The target is the hydrogenase maturation nickel metallochaperone HypA from Clostridiaceae.

Target sequence: MHDSFLMQNISKGINEVCRKNNLKKVTLIDISVGFSSHITEKNLLEHLVDLNSEVVDENTQVKVNYEDMPELMAVIKKVEGEKR

Starting nanobody, numbered sequentially along the chain: EVQLVESGGGLVQPGRSLTLSCAASGFTISGFIMGWYRQAPGKQRELVAAILGGDTRYADSVKGRFTISRDNAKNSIYLQMNSLRPEDTALYYCAAYNMLLMLQYWGQGTQVTVSS

Backbone model:
Amino acid sequence: MHDSFLMQNISKGINEVCRKNNLKKVTLIDISVGFSSHITEKNLLEHLVDLNSEVVDENTQVKVNYEDMPELMAVIKKVEGEKR
Amino acid sequence: EVQLVESGGGLVQPGRSLTLSCAASGFTISGFIMGWYRQAPGKQRELVAAILGGDTRYADSVKGRFTISRDNAKNSIYLQMNSLRPEDTALYYCAAYNMLLMLQYWGQGTQVTVSS
């Protein structure tokens, strides 16, 4: 059910964006995944609250778009948040 | 110029083994999700295996038989394919992907044919 490989790599990508942009809190995450992905807005938020607890909480808005792309590929379209 | 060059394909009998290699140039693989995909005639391309850092993932159909590995010093990835079956017959592609840079690179493919 869960694809821990893709979830962990999305989490690492979010951390890198936060580091590069000096974000202390993430308010919006917008990503695209393939049609065959089991990632949903709910399960992604649940994992990120756990994996990225320093910047993501249950109030973070998560948008997941489904597009034609190979399995295990994802695109982080946008990350919004509050700078330090 | 970025290139991914696969090698090691061929014609083999069922139950035998092959090792595929993919050499990358023009970029360093350590920052990319690297993977093997395959496409049989008339079918859609499907994931075989992927690797990033120490994390690996396999398609259910190849678990226990195939192993992906990485050699950063040679800037290469490998696919060890054991206990090959006729249904493994496909064109095998090396791919590299970075979801932050929105970069996606593909090799030209190497043919694996498993037949008696």
């Amino acid at each position: 059910m869960h694809d821990s490989f893709l979830m962990q790599n999305i989490s690492k990508g979010i951390n890198e964006v936060c580091r590069k942009n000096n974000l202390k809190k993430v308010t919006l995450i917008d990503i695209s995944v393939g049609f065959s992905s089991h990632i949903t807005e709910k399960n992604l938020l649940e994992h990120l609250v756990d994996l990225n607890s320093e910047v993501v909480d249950e109030n973070t808005q998560v948008k997941v778009n489904y597009e034609d792309m190979p399995e295990l590929m994802a695109v982080i379209k946008k990350v919004e948040g509050e700078k330090r | 110029e970025v290139q991914l060059v696969e090698s090691g394909g061929g014609l083999v009998q069922p139950g035998r083994s092959l090792t595929l290699s993919c050499a990358a140039s023009g970029f360093t693989i350590s920052g990319f999700i690297m993977g093997w995909y395959r496409q049989a005639p008339g079918k859609q391309r499907e994931l075989v295996a992927a690797i990033l850092g120490g994390d690996t993932r396999y398609a259910d159909s190849v678990k226990g038989r195939f192993t992906i590995s990485r050699d950063n010093a040679k800037n290469s990835i490998y696919l060890q394919m054991n206990s090959l079956r006729p249904e493994d017959t496909a064109l095998y592609y090396c791919a590299a992907y970075n979801m932050l840079l929105m970069l996606q690179y593909w090799g030209q493919g190497t043919q694996v044919t498993v037949s008696s």

All structures and binding outcomes here are computed predictions, not measurements.

## Design 1: D55→L and Y97→G

When you put D55→L in CDR2 and Y97→G in CDR3 of the binder, predicted affinity falls. The swaps remove a negative charge and an aromatic ring, but neither this design nor the start can be placed reliably on HypA, so contacts offer no explanation. The start remains the template, meaning the best design so far.

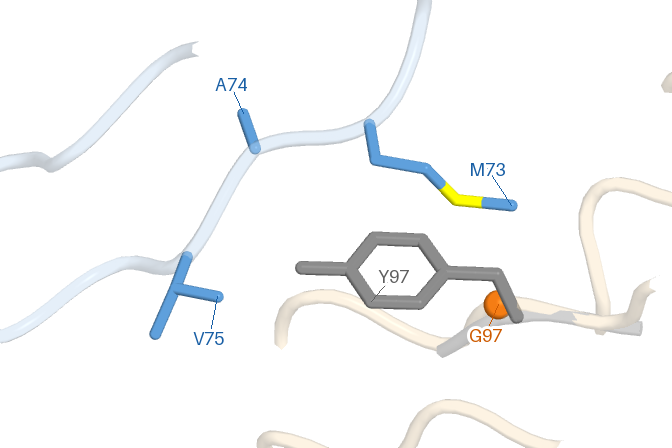
Y97→G, with the old side chain in gray, the new residue in orange and target M73, A74 and V75 in blue. Throughout, dashed lines are the polar contacts of just the one model drawn; some don't hold up in repeat predictions, and the text doesn't count them.

## Design 2: Y97→T

Our model estimates that Y97→T alone diminishes binding. Threonine keeps a hydroxyl but lacks tyrosine's ring and reach. The ring may therefore matter, though the binding geometry is too uncertain to show why.

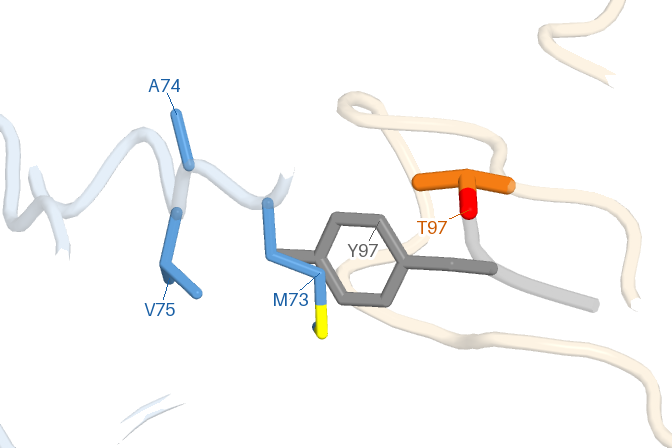
Y97→T beside target M73, A74 and V75.

## Design 3: D55→L and R57→Y

The expected effect of D55→L with R57→Y on affinity is detrimental. Two charged CDR2 residues become more hydrophobic. With both changed at once and no dependable pose, we cannot say which causes the loss.

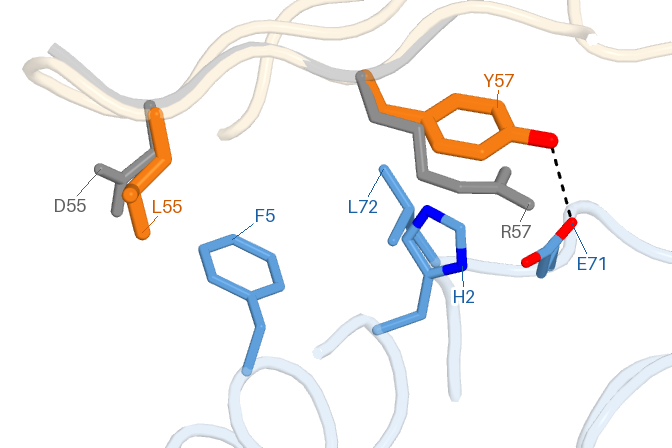
R57→Y and D55→L near target H2, F5, E71 and L72, with the old binder laid onto the new pose.

## Design 4: T56→F and M99→W

The variant with T56→F in CDR2 and M99→W in CDR3 shows a predicted loss in affinity. Both swaps add bulky rings, which could be hard to accommodate, but there is no trustworthy structure to check that against.

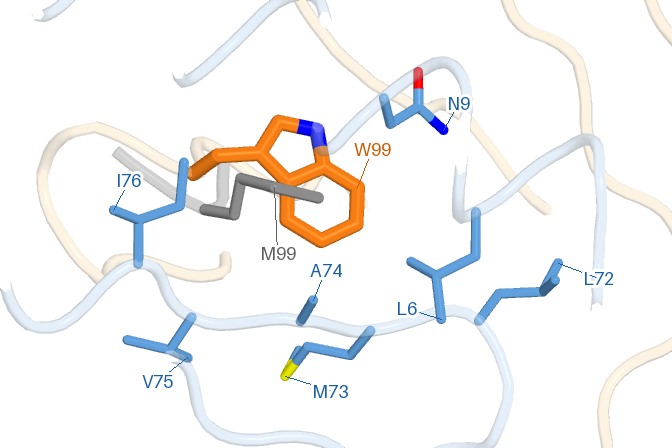
M99→W among target L6, N9 and L72 through I76.

## Design 5: R57→N

Carrying R57→N, the modelled complex appears about as stable as the template's. A long cation becomes a short neutral amide at no evident cost. Since neither pose is settled, this says little about arginine's role in a formed interface. The template stays.

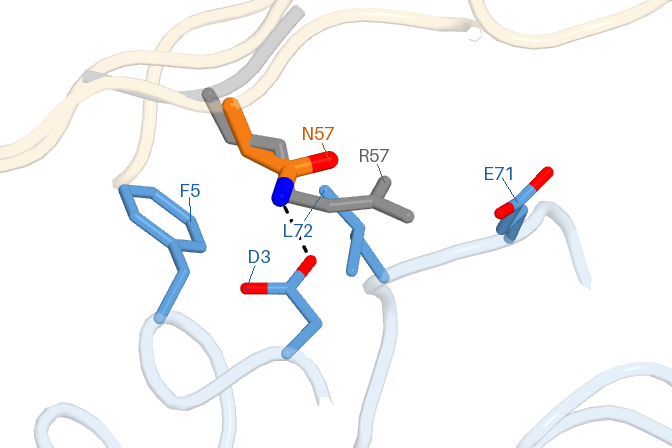
R57→N near target D3, F5, E71 and L72.

## Design 6: L100→V

Introduced into CDR3, L100→V improves predicted affinity. The binder now takes a well-defined pose, with V100 against target helix residues G13 and V17. Glycine leaves the helix backbone exposed, and the shorter valine plausibly sits there more snugly than leucine. This design becomes the template.

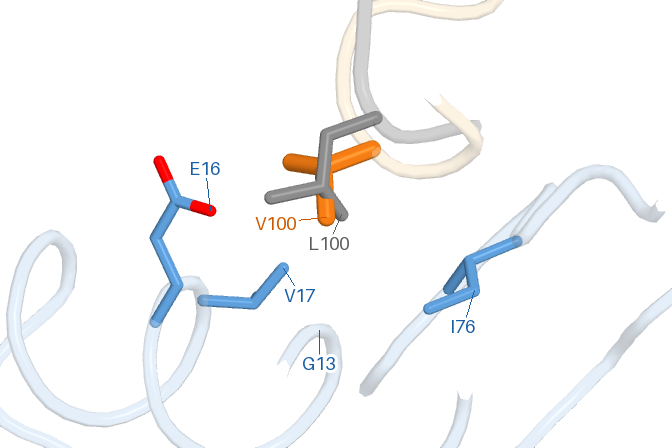
L100→V beside target G13, E16, V17 and I76.

## Design 7: Y97→F

When you put Y97→F into this template, computed affinity falls sharply. Binder Y97 rests against target loop residues L72 and M73 and hydrogen-bonds to the L72 backbone. With phenylalanine, which lacks the hydroxyl, the pose becomes uncertain. The bond may help anchor this particular template.

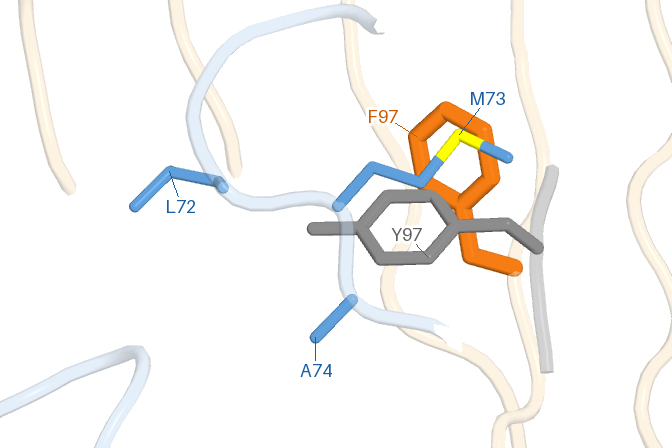
Y97→F beside target L72, M73 and A74.

## Design 8: Y97→R

Our model estimates that Y97→R greatly diminishes binding, and no reliable pose remains. Arginine can donate hydrogen bonds, but its flexible, charged chain is probably a poor substitute for a ring against the hydrophobic target residues L72 and M73.

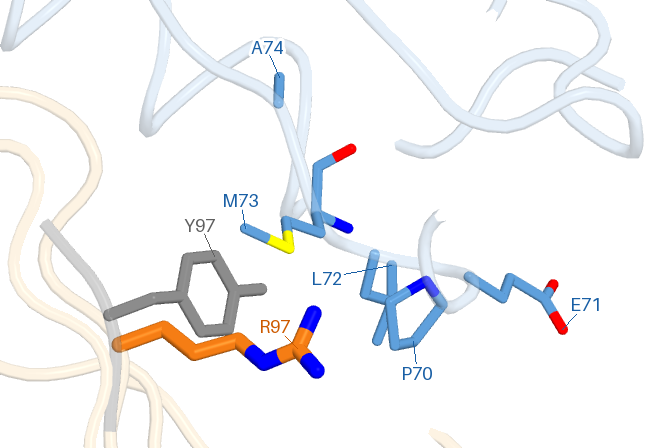
Y97→R along target P70 through A74.

## Design 9: Q104→K

The predicted effect of the CDR3 swap Q104→K is detrimental. Binder Q104 lies against target M73, whereas the lysine variant has no clear placement. Glutamine's flat amide may cover methionine better than lysine's compact ammonium tip does.

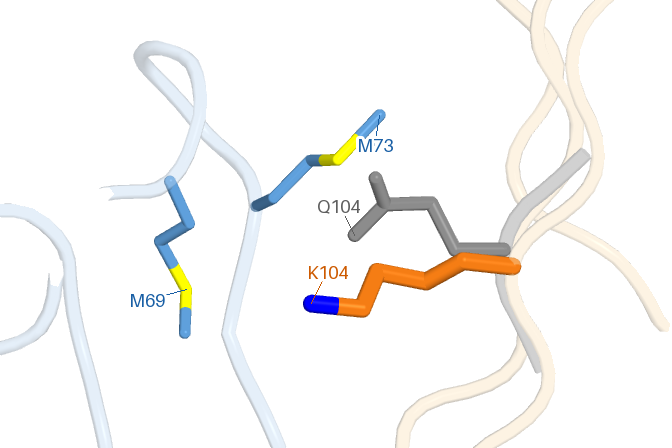
Q104→K near target M69 and M73.

## Design 10: L52→S

The CDR2 variant L52→S shows a large gain in predicted affinity. Leucine touches target helix residues F5 and N9, while serine keeps the F5 contact and hydrogen-bonds to N9. The likely benefit is that a polar amide now has a small polar partner. The new template carries S52 and V100.

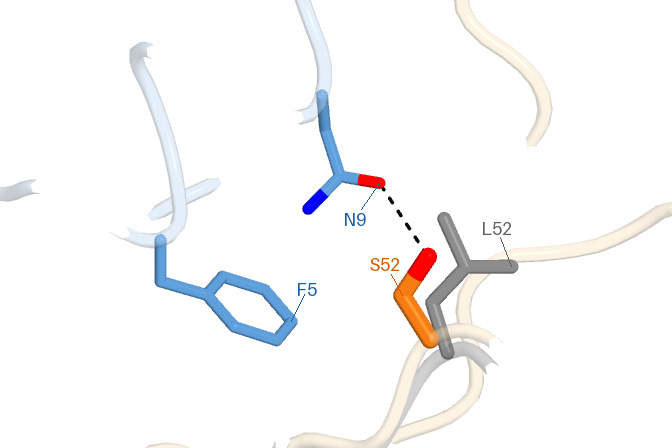
L52→S beside target F5 and N9.

## Design 11: S52→W and M102→L

Carrying S52→W and the CDR3 swap M102→L, the modelled complex appears far less stable than the template's. Binder S52 bonds to target N9 and binder M102 meets target V75 and K77, but after the swaps the pose is unresolved. Crowding by tryptophan is a reasonable suspicion, though neither swap is tested alone.

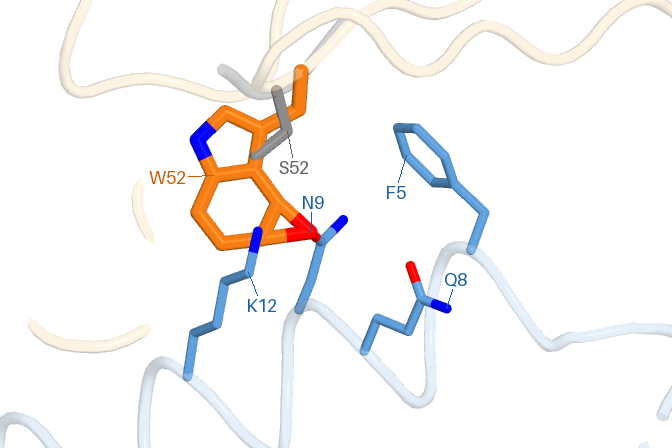
S52→W near target F5, Q8, N9 and K12.

## Design 12: T56→F and M102→D

Introduced together, T56→F and M102→D leave predicted affinity about the same. Binder position 56 only grazes target F5 with either side chain. Binder D102 keeps methionine's contact with target V75 but loses K77, forming no salt bridge despite the opposite charges. Both positions seem tolerant, unless their effects cancel. The template is unchanged.

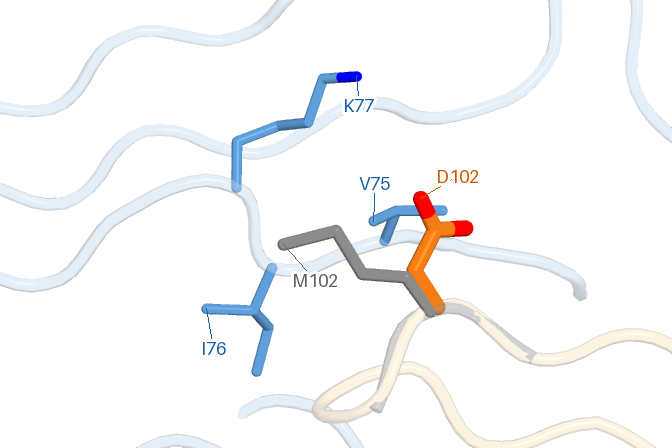
M102→D beside target V75, I76 and K77.

## Design 13: R57→D and M99→I

When you put R57→D and M99→I into the binder, predicted affinity falls. Binder R57 forms salt bridges with target D3 and E71. Aspartate loses both, although it still touches target F5 and L72 and gains a hydrogen bond to H2. Binder I99 keeps the backbone hydrogen bond to target I76 but trades contact with I10 for V75. Reversing the charge near two acids seems the likelier cost, but either swap could contribute.

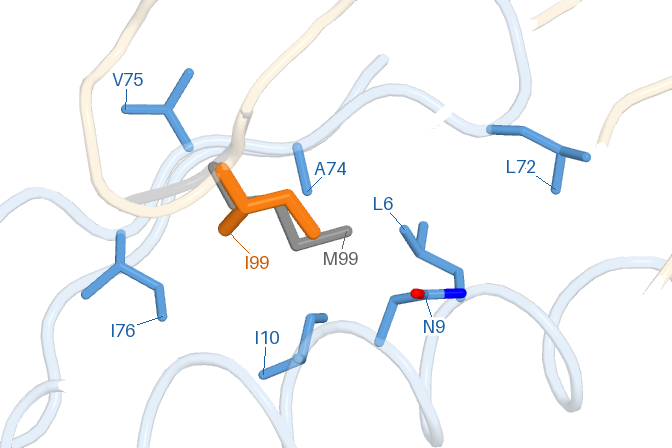
M99→I among target L6, N9, I10, L72 and A74 through I76.

## Design 14: Y97→F and Q104→R

Our model estimates that Y97→F with Q104→R boosts binding. Binder F97 stays against target L72 and M73 without tyrosine's hydrogen bond, and binder R104 touches M73 as glutamine does, so the contacts do not explain the gain.

Compare design 7, where Y97→F is very costly. R104 may compensate, or S52, acquired since then, may make the lost bond dispensable. A swap's effect can depend on the sequence around it. Both swaps join the template.

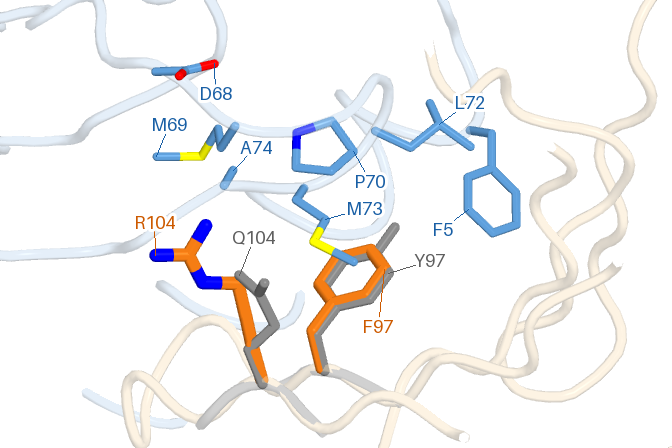
Y97→F and Q104→R near target F5, M69, P70, L72 and M73.

## Design 15: I33→S and M99→Y

The expected effect of I33→S in CDR1 with M99→Y is strongly detrimental. Binder I33 contacts target F5 and N9, while serine only brushes N9. Binder Y99 keeps methionine's contacts, adding target L6 and a hydrogen bond to the L72 backbone. Elsewhere, however, binder F97 loses target L72 and binder V100 loses target E16. Serine may leave a gap while tyrosine displaces CDR3, so new contacts at one position need not help the whole interface.

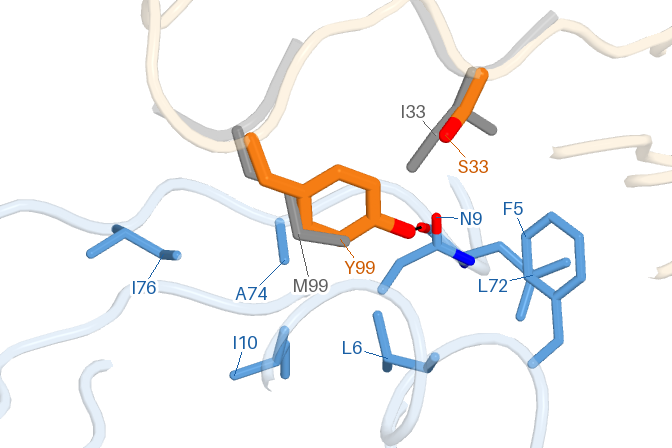
M99→Y and I33→S among target F5, L6, N9, I10, L72, A74 and I76.

## Design 16: F97→V and V100→Q

The variant with F97→V and V100→Q shows a large loss in computed affinity. In the template, F97 covers target L72 and M73, and V100 meets target G13, E16 and V17. The variant cannot be placed with confidence. Removing the ring, putting a longer polar chain against the helix, or both could be responsible.

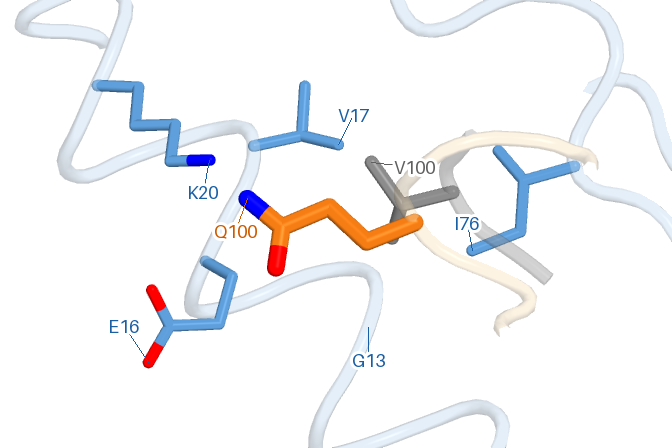
V100→Q near target G13, E16, V17, K20 and I76.

## Design 17: S52→N and T56→E

Carrying S52→N and T56→E, the modelled complex appears much less stable than the template's. Neither new residue holds a consistent contact, so both positions lose target F5, and the hydrogen bond to target N9 disappears. Asparagine may be too large for serine's place, and glutamate may be repelled by the target's acids. The two effects are not separated here.

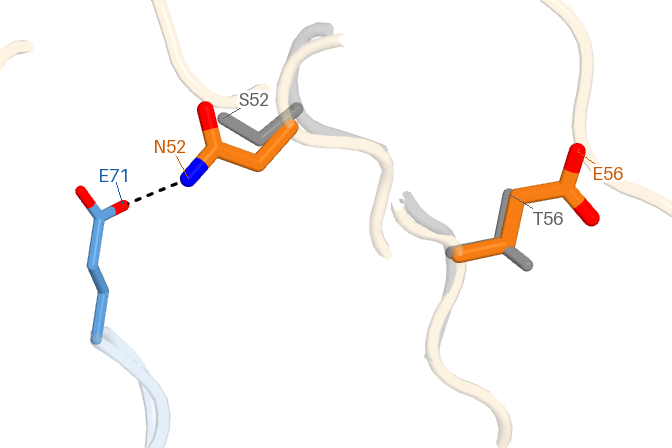
S52→N and T56→E with target E71, the old binder laid onto the new pose.

## The best design

Design 14 ranks best, with predicted binding far better than the start's. It carries L52→S, Y97→F, L100→V and Q104→R.

Final sequence: EVQLVESGGGLVQPGRSLTLSCAASGFTISGFIMGWYRQAPGKQRELVAAISGGDTRYADSVKGRFTISRDNAKNSIYLQMNSLRPEDTALYYCAAFNMVLMLRYWGQGTQVTVSS

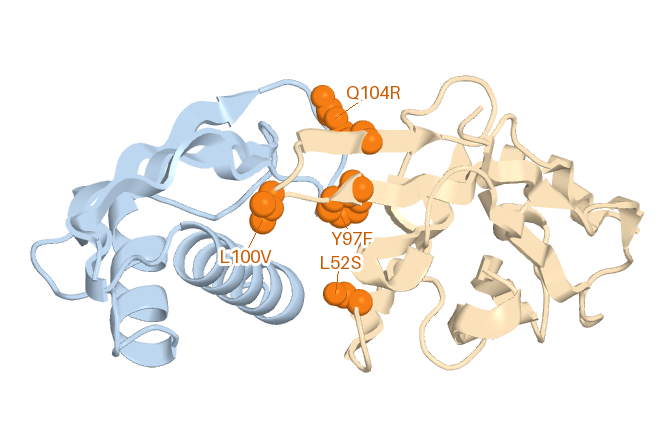
The whole final complex, with the target pale blue, the binder pale orange and side chains that differ from the start as orange spheres.

## What HypA wants from a binder

Along the target helix, the predictions favor compact side chains: serine at binder position 52 to hydrogen-bond with N9, and valine at 100 to fit against G13, E16 and V17. These two preferences have the clearest support, since each comes from a single swap. Binder I33 and A50 add hydrophobic contact with target F5, and binder D55 pairs with target K12.

At the target loop, the predictions favor an aromatic ring at binder position 97 against L72 and M73, with phenylalanine succeeding only in the presence of S52 and R104. Binder R57 supplies a positive charge for target D3 and E71. Framework residues Y37, L47 and W106 also cover this loop, though no design varies them. Binder M99 reaches both helix and strand, touching target I10 and pairing its backbone with I76, and a flexible hydrophobic chain seems to suit it. Binder positions 56 and 102 look more permissive.

The predictions disfavor removing the ring at 97, leucine at 52 or 100, and lysine at 104. Less certainly, because the swaps come in pairs, they also argue against other larger residues at 52 or 100, shrinking 33, losing the acid at 55, placing an acid at 56 or 57, and putting a branched or aromatic side chain at 99.